# Sequence changes in a nanobody designed against UPF0125 protein SBBP1_490005

Target, UPF0125 protein SBBP1_490005 from unclassified Burkholderiales: MSAIDRIRVTVVYALAQHQWEVPVAVEAGASVQAAIDRSGLLEALPELRSRVLEVGIFHRRCSLDAQVRDGDLIEIYRPLQIDPKQARRLRAAAKDVRRRTPAGRP

Starting nanobody (VHH), numbered sequentially along the chain: EVQLVESGGGLVQAGGSLGLSCSASGLTSSIEPMGWYRQAPGKQREFVARILDTGTTLYADTVKGRFTISRDNAKNTVYLQMNSLKPEDTAVYYCSSDTDRGEKYWGQGTLVTVSS

Predicted starting complex, target first:
């Protein structure tokens, strides 16, 4: 018998044209991984099973081992698909921005 | 011990409908996520549908819009209504229920055959 109070969290995965928002109930002290597993999104979306997940809580990146709290919004980030040429271009652009506007100033 | 018993499988013509049910016994007092999977001959078992303890449903893209999962929590029974069936839906359908630790219990399966 489960005597443990469950908390409610929401697992979100957003693509350009589709979003999944899956409220789940998990035990207090559960991990981000546990919440994602209970949601079933890894099974519904095979693309998520084949890669290392990057996740966050309320827009702050965290590990899959992080504990969730009642009301947390757990985000699974889209995979960043970068070939080597694009990676070099993005690093060059980011380097220029840091020199001109450090910490995200436009 | 948790036991899952599927029923409702059979032979149906393409375009037809079939309803599956799965009765669970031995579950804890908590309502757990339940779901349906299927395995066609020579293929790996694949996800079909899931209903969470919160009532939220998820579907594989290949069945979305055609299949509907529902549950009766008082009976610990989950249902799969399958409409607009296609020959590629032919498979053994398995019921699942999550454990407290996130692992799954499985039923023995029920065969669904969709003839063209």
């Amino acid at each position: 018998m489960s005597a443990i109070d469950r908390i409610r969290v929401t697992v979100v995965y957003a693509l350009a044209q589709h979003q999944w928002e899956v409220p789940v109930a998990v035990e207090a002290g559960a991990s981000v991984q546990a919440a994602i597993d209970r949601s079933g999104l890894l099974e519904a979306l095979p693309e998520l099973r084949s890669r290392v997940l990057e996740v966050g809580i309320f827009h702050r990146r965290c590990s899959l081992d992080a504990q969730v709290r009642d009301g947390d919004l757990i985000e699974i980030y889209r995979p960043l698909q970068i070939d080597p040429k694009q990676a070099r271009r993005l690093r060059a652009a980011a380097k220029d921005v840091r020199r001109r506007t450090p910490a995200g100033r436009p | 011990e948790v036991q899952l018993v599927e029923s409702g499988g059979g032979l149906v013509q393409a375009g037809g409908s079939l309803g599956l049910s799965c009765s669970a016994s031995g579950l804890t007092s908590s309502i757990e996520p339940m779901g349906w999977y299927r395995q066609a001959p020579g293929k790996q078992r694949e996800f079909v549908a899931r209903i969470l303890d919160t009532g939220t449903t998820l579907y594989a893209d290949t069945v979305k819009g055609r299949f509907t999962i529902s549950r009766d929590n008082a009976k610990n029974t989950v249902y799969l209504q399958m409409n607009s069936l296609k020959p590629e839906d032919t498979a053994v359908y398995y019921c699942s229920s999550d454990t407290d630790r996130g692992e799954k219990y499985w039923g023995q399966g029920t065969l669904v055959t969709v003839s063209s």

All structures and outcomes described here come from computational prediction, and none is measured in an experiment.

Design 1. The changes I31V and P33Q fall in CDR1 of the starting nanobody, where I31 forms a backbone hydrogen bond to target R6 and P33 rests against target R38. Together they are predicted to weaken binding greatly, and the starting design is kept. The variant cannot be placed reliably on the target, so its contacts are unknown. Valine retains the backbone groups of isoleucine, whereas glutamine replaces a compact, rigid ring with a longer polar chain. This may make P33Q the more disruptive change, but the two are not tested separately.

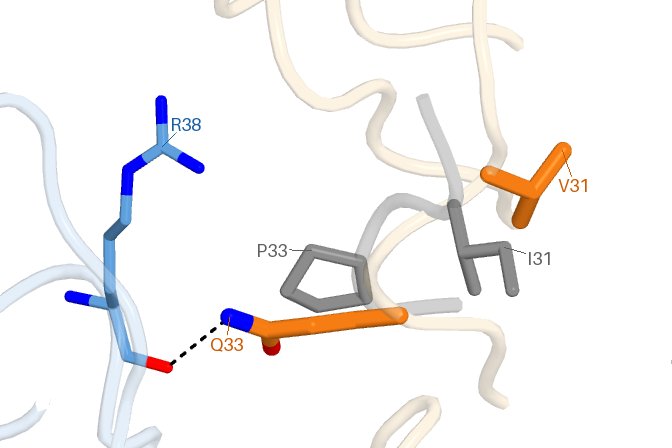
The P33Q and I31V changes with target R38, showing old side chains in gray, new ones in orange and target residues in blue. In every panel, a dashed line is a polar contact in that particular model; a bond that most other predictions lack is treated as absent in the text.

Design 2. P33L is combined with Y59E in CDR2. The proline lies against target R38, and the tyrosine only grazes target A44. This pair is predicted to be severely damaging and is not carried forward. No dependable model of the complex emerges. Leucine keeps position 33 nonpolar but may be too bulky for the space beside R38. Exchanging an aromatic ring for a charge at position 59 could also unsettle the nanobody's own structure.

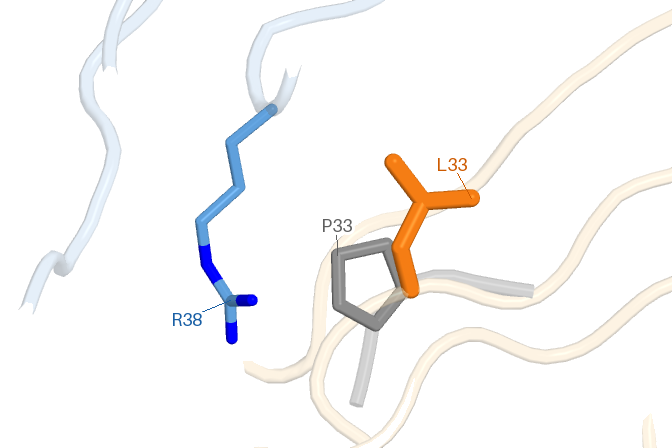
P33L overlaid on the earlier design's pose, with target R38.

Design 3. L58N alters CDR2 and K104V alters CDR3. In the starting design, L58 sits against target G40, L41 and A44, while K104 forms a salt bridge with target E43. A large loss of binding is predicted, so both changes are dropped. The binding arrangement becomes uncertain. Asparagine is probably a poor partner for the nonpolar patch under L58, and valine cannot pair with a glutamate, so either change could account for the result.

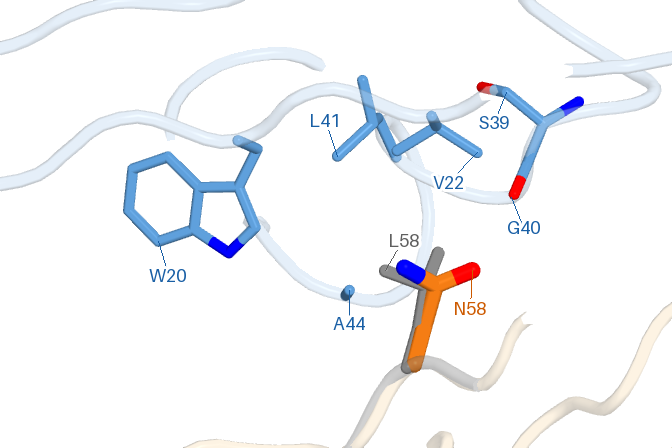
L58N overlaid on the earlier design's pose, with target W20, V22, S39, G40, L41 and A44.

Design 4. P33E is paired with D53I in CDR2. Both original residues meet target R38, P33 through packing and D53 through a salt bridge, and D53 also pairs with target R6. The combination is predicted to weaken binding sharply, leaving the starting design in place. The model finds no convincing position for the variant. Isoleucine removes a negative charge from a site flanked by arginines, and a new glutamate at position 33 apparently does not compensate. Where an acidic group sits may matter as much as its presence.

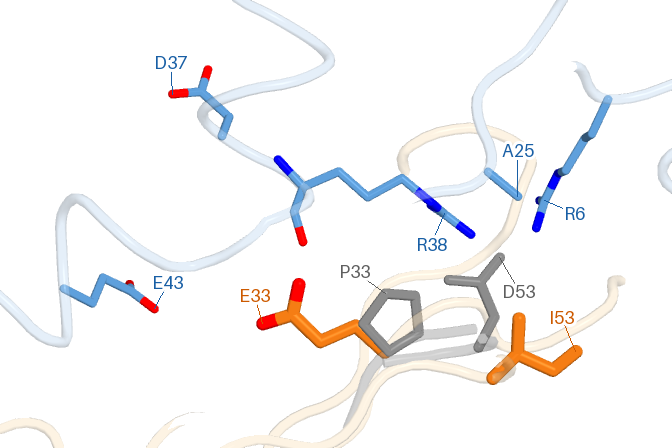
D53I and P33E overlaid on the earlier design's pose, with target R6, A25, D37, R38 and E43.

Design 5. The changes are S29A in CDR1 and T56R in CDR2. S29 makes only glancing contact with target M1 and S2, and T56 lightly brushes target V22 and P23. The pair is predicted to be highly damaging and is discarded. No trustworthy complex is obtained, and the light original contacts do not explain so large an effect. One possibility is that a long, charged arginine fits badly against the nonpolar V22 and P23, although a contribution from S29A cannot be excluded.

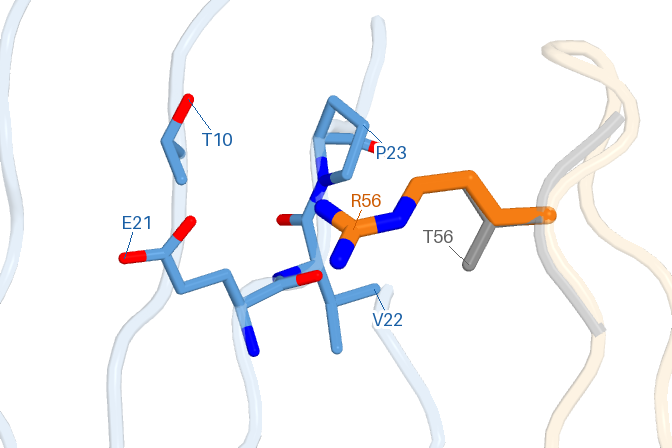
T56R overlaid on the earlier design's pose, with target T10, E21, V22 and P23.

Design 6. The single change T57K replaces a CDR2 threonine that has no consistent contact with the target. It is predicted to be tolerated, with binding about the same, and the starting design remains the best design so far. The lysine also stays clear of the target, while the neighboring binder residue L58 loses its packing against target A44. Position 57 probably faces away from the interface, where a long, charged side chain can be accommodated in solvent.

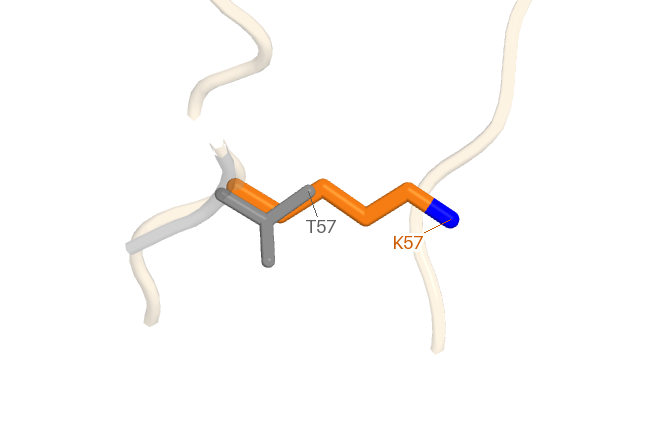
Close-up of T57K, with no target residue near enough to be drawn.

Design 7. G102E introduces an acidic side chain into CDR3, at a glycine that makes no lasting contact with the target. The change is predicted to weaken binding and is not adopted. The variant has no well-defined placement on the target, so contacts offer no explanation. Replacing glycine restricts the backbone as well as adding charge, and either effect might alter how the loop sits in this sequence.

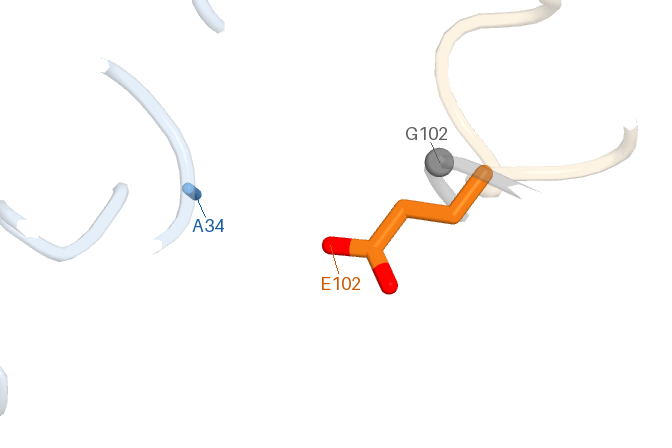
Close-up of G102E with target A34.

Design 8. G102E is now combined with L52N in CDR2. In the starting design, G102 is away from the target and L52 packs against target V24 and S39. The combination is predicted to strengthen binding greatly and becomes the best design so far, with both changes carried forward. N52 forms a hydrogen bond to the backbone of target P23, while E102 only skims target A34. Nearby, binder D53 trades its salt bridge with target R38 for one with R8. Binder I31 gains packing against target R6, and binder R50 against target S39, whereas binder T54 loses its packing on R8 and its hydrogen bond to the P23 backbone.

Because this variant differs from design 7 only at position 52, L52N is predicted to be advantageous when E102 is present. The asparagine amide probably suits an exposed backbone group on the target strand, which leucine cannot hydrogen bond to. Whether E102 itself helps remains unresolved.

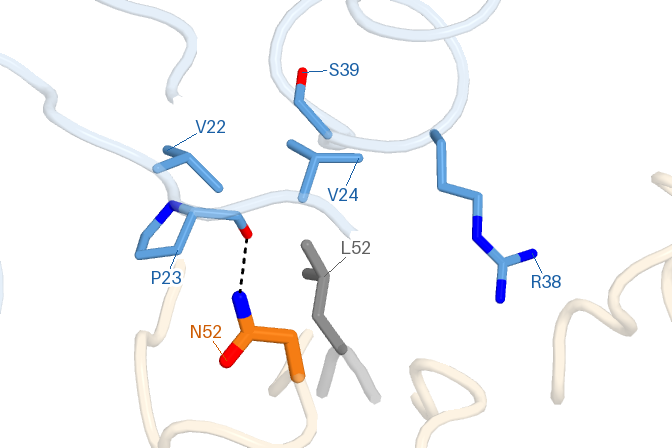
Close-up of L52N with target V22, P23, V24, R38 and S39.

Design 9. N52L restores the original leucine, and T57A shortens another CDR2 side chain. In design 8, N52 is hydrogen bonded to the backbone of target P23 and T57 has no regular target partner. Binding is predicted to weaken substantially, and design 8 is retained. The complex can no longer be modelled with confidence. Loss of the asparagine is the likelier cause, since position 57 accepts lysine in design 6, and design 7 also fares poorly with L52 and E102 together. T57A is not tested alone, however.

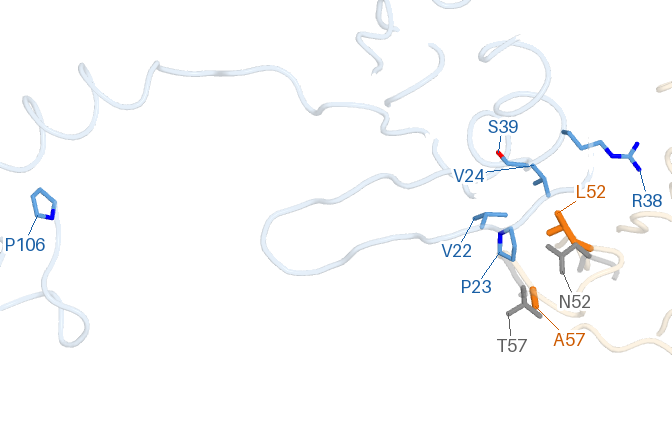
Close-up of N52L and T57A with target V22, P23, V24, R38, S39 and P106.

Design 10. K104Y replaces the CDR3 lysine, which in design 8 makes only marginal contact with target E43. This change alone is predicted to be very damaging and is rejected. The tyrosine just reaches target E43 and target G104, and binder I31 no longer packs against target R6. The size of the effect suggests that a positive charge near E43 is useful even without a steady salt bridge, though the bulk of the ring may also interfere.

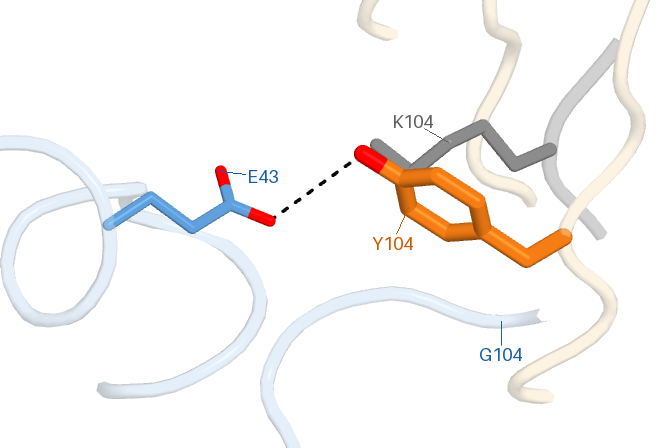
Close-up of K104Y with target E43 and target G104.

Design 11. I31W in CDR1 accompanies T56N in CDR2. In design 8, I31 lies against target R6 and T56 against target V22 and P23. The two changes are predicted to weaken binding markedly, and neither is kept. W31 spreads across target R6, R8 and A25, and N56 keeps the same partners as the threonine, so the contacts alone do not account for the outcome. Tryptophan may crowd the arginines that pair with the binder's acidic residues, or asparagine may suit the nonpolar V22 and P23 less well than threonine does.

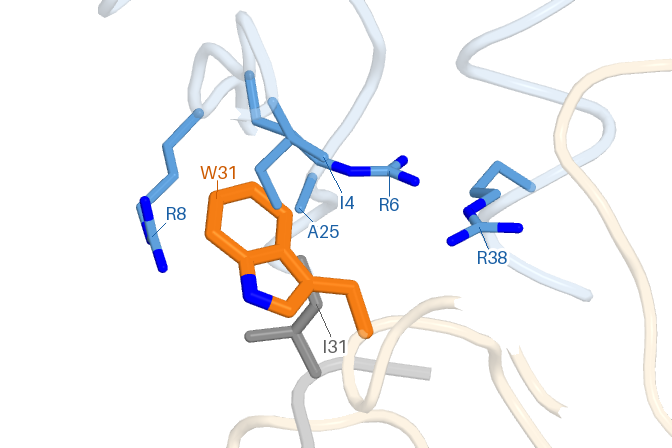
Close-up of I31W with target I4, R6, R8, A25 and R38.

Design 12. N52I places a branched, nonpolar side chain where asparagine hydrogen bonds to the backbone of target P23. The change is predicted to be strongly damaging, and design 8 stays the best design so far. The variant does not settle into a credible complex. Like leucine, isoleucine has no side-chain hydrogen bond to offer. With no second change involved, this result supports the inference that the asparagine amide helps anchor CDR2 in this background.

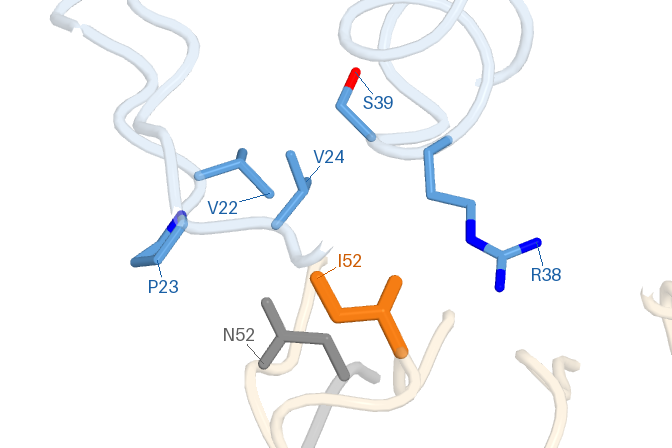
Close-up of N52I with target V22, P23, V24, R38 and S39.

Design 13. E32N in CDR1 is combined with D98Y in CDR3. E32 forms salt bridges with target R6 and R38, and D98 sits at the edge of contact with R38. The prediction is for much weaker binding, so the pair is set aside. N32 keeps only a hydrogen bond to R38, and Y98 grazes target D37 and R38. Salt bridges appear elsewhere, between binder R50 and target E43 and between binder E102 and target R38, but they evidently do not compensate. Both changes remove negative charge near the target's arginines. The loss of E32 plausibly matters more, although it is not isolated.

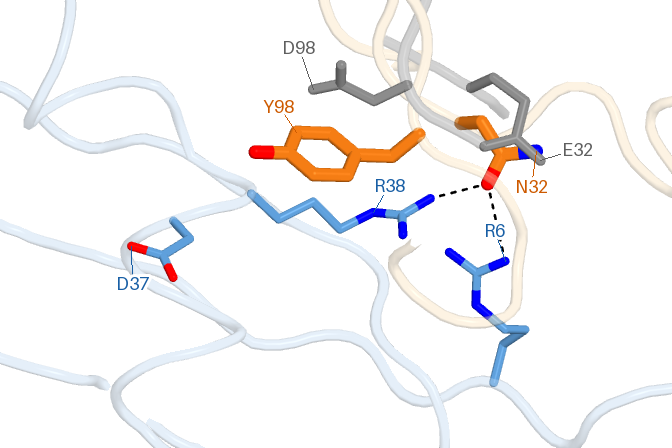
Close-up of E32N and D98Y with target R6, D37 and R38.

Design 14. T54V swaps a hydroxyl for a methyl group in CDR2. In design 8, T54 has only slight contact with target R8 and P23. The change is predicted to be advantageous, and this variant becomes the best design so far. V54 packs against target P23. The threonine has already lost its hydrogen bond to the P23 backbone in design 8, so its hydroxyl is probably dispensable. A nonpolar side chain of nearly the same shape appears to match the proline ring better.

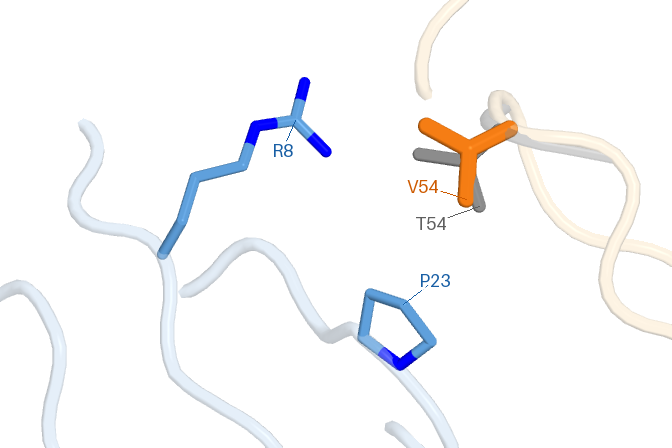
Close-up of T54V with target R8 and P23.

Design 15. R50D and L58K both alter CDR2. R50 hydrogen bonds to the backbone of target R38 and S39 and lies against S39 and G40, while L58 covers target G40, L41 and A44. Together the changes are predicted to weaken binding drastically, and design 14 is kept. The position of the nanobody on the target is left unresolved. Aspartate is short and cannot donate hydrogen bonds to backbone carbonyls as arginine can, and lysine brings a charge to a nonpolar patch. Either could be responsible.

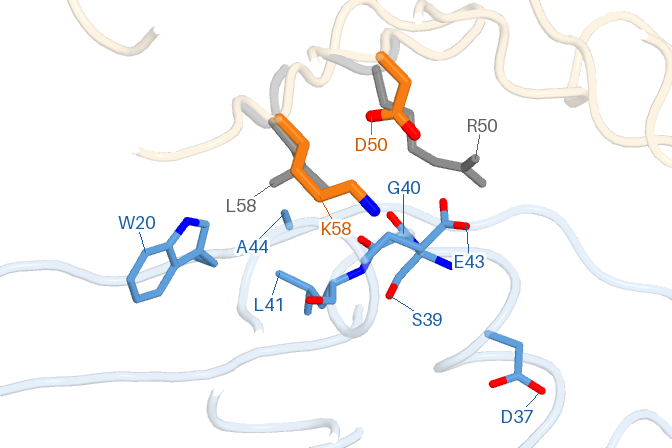
L58K and R50D overlaid on the earlier design's pose, with target W20, D37, S39, G40, L41, E43 and A44.

Design 16. P33A in CDR1 is paired with K104R in CDR3. In design 14, P33 rests on target R38 and K104 is only loosely in touch with target E43. The pair is predicted to strengthen binding, and both changes enter the best design so far. R104 forms a salt bridge with E43, while A33 has no persistent target contact. Binder E102 now packs against target R38, although it also comes close to the like charge of target E27. Binder D100 exchanges its salt bridge with target R6 for a backbone hydrogen bond. Packing of binder I31 on R6 and of binder R50 on target S39 is lost.

Arginine's broad, charged tip may reach E43 more readily than lysine does. Alanine, unlike the larger residues tried at position 33, may leave room around R38. The predicted gain cannot be assigned to either change alone.

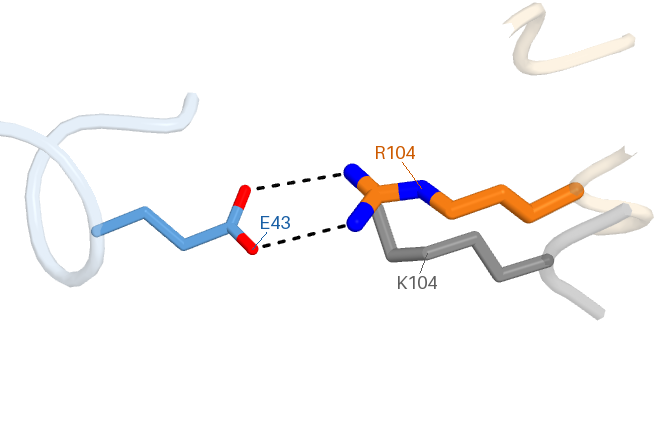
Close-up of K104R with target E43.

Design 17. The changes are L58I in CDR2 and D100F in CDR3. L58 packs against target G40, L41 and A44, and D100 lies against target R6 and forms a backbone hydrogen bond with it. Weaker binding is predicted, so design 16 is retained. I58 keeps the same partners, and F100 preserves the contacts with R6 while extending to target A25. Binder E32 loses its salt bridge with R6. Binder E102 moves away from target E27 and pairs with target R38, and binder K64 gains a hydrogen bond to target H18. Reduced charge pairing around R6 may outweigh these additions, though a poorer fit of isoleucine is also possible.

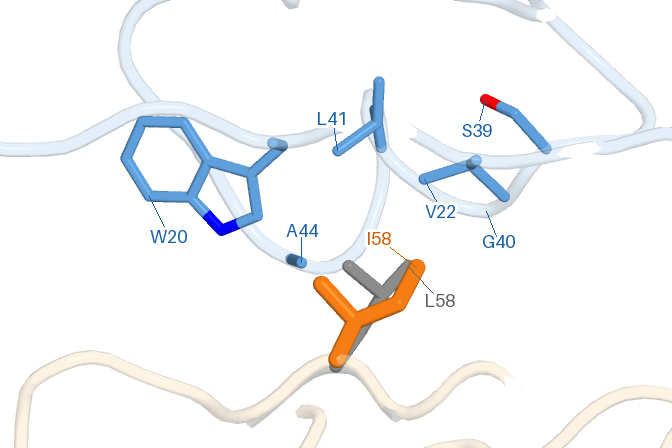
Close-up of L58I with target W20, V22, S39, G40, L41 and A44.

Design 18. D53Q in CDR2 is combined with R104L in CDR3. In design 16, D53 forms a salt bridge with target R8, and R104 forms one with target E43. The changes are predicted to be heavily damaging and are not kept. Q53 makes only faint contact with R8, and L104 no longer engages the target. Binder E32 also loses its salt bridge with target R38, which pairs with binder D98 instead, and binder E102 leaves the vicinity of target E27. The likely reason is the loss of complementary charges at separate parts of the interface, though the share of each change is unknown.

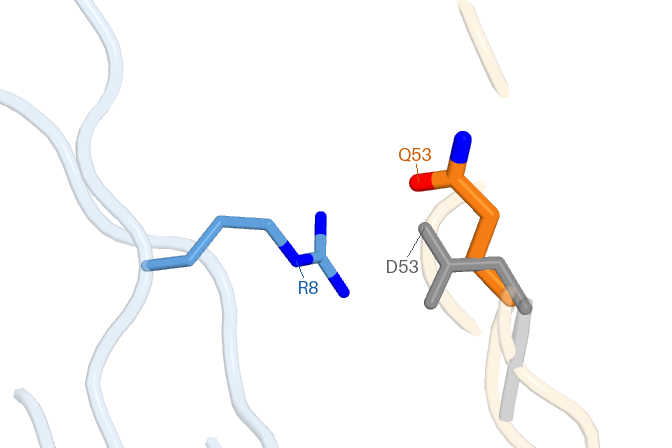
Close-up of D53Q with target R8.

Design 16 is the best design overall. It carries P33A, L52N, T54V, G102E and K104R, has a confidently modelled interface, and is predicted to bind far more strongly than the starting nanobody.

Final sequence: EVQLVESGGGLVQAGGSLGLSCSASGLTSSIEAMGWYRQAPGKQREFVARINDVGTTLYADTVKGRFTISRDNAKNTVYLQMNSLKPEDTAVYYCSSDTDREERYWGQGTLVTVSS

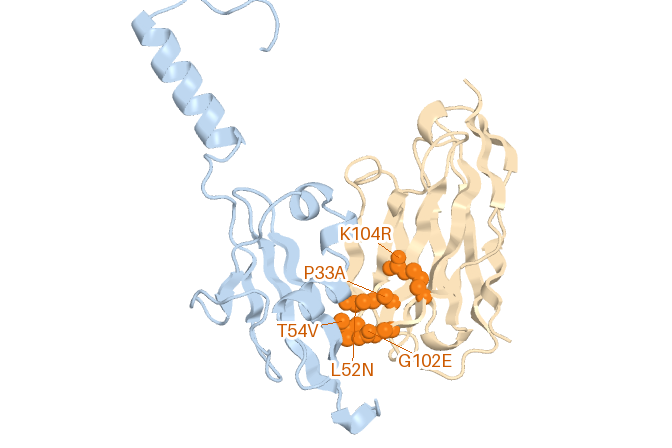
The whole final complex, with the target in pale blue, the binder in pale orange and the side chains that differ from the start as orange spheres.

Against this target, the predictions favor a binder that matches the charges of both the arginines and E43. Acidic side chains at binder positions 32 and 53 pair with target R6, R38 and R8, supported by backbone hydrogen bonds from binder D100 to R6 and from binder T99 to R38. The helical target residue E43 favors a positive side chain at position 104, arginine in the best design, and is also met by framework residues Y37 and F47. Along the target strand, the predictions favor asparagine at 52 to hydrogen bond with the P23 backbone, valine at 54 to pack on its ring, and retention of the compact T56 beside V22 and P23. Binder R50 hydrogen bonds to the backbone of target R38, and L58 supplies a nonpolar cover for target G40, L41 and A44.

The clearest changes to avoid, each predicted to be damaging alone, are isoleucine in place of N52 and tyrosine in place of K104. G102E is also disfavored alone and is retained only alongside N52. Evidence from paired changes argues less directly against neutralizing E32, D53 or D100, making position 50 acidic, making position 58 polar or charged, and enlarging the side chains at 31, 33 or 56. The predictions favor well-placed charges and close-fitting side chains over bulky ones that merely touch more of the target.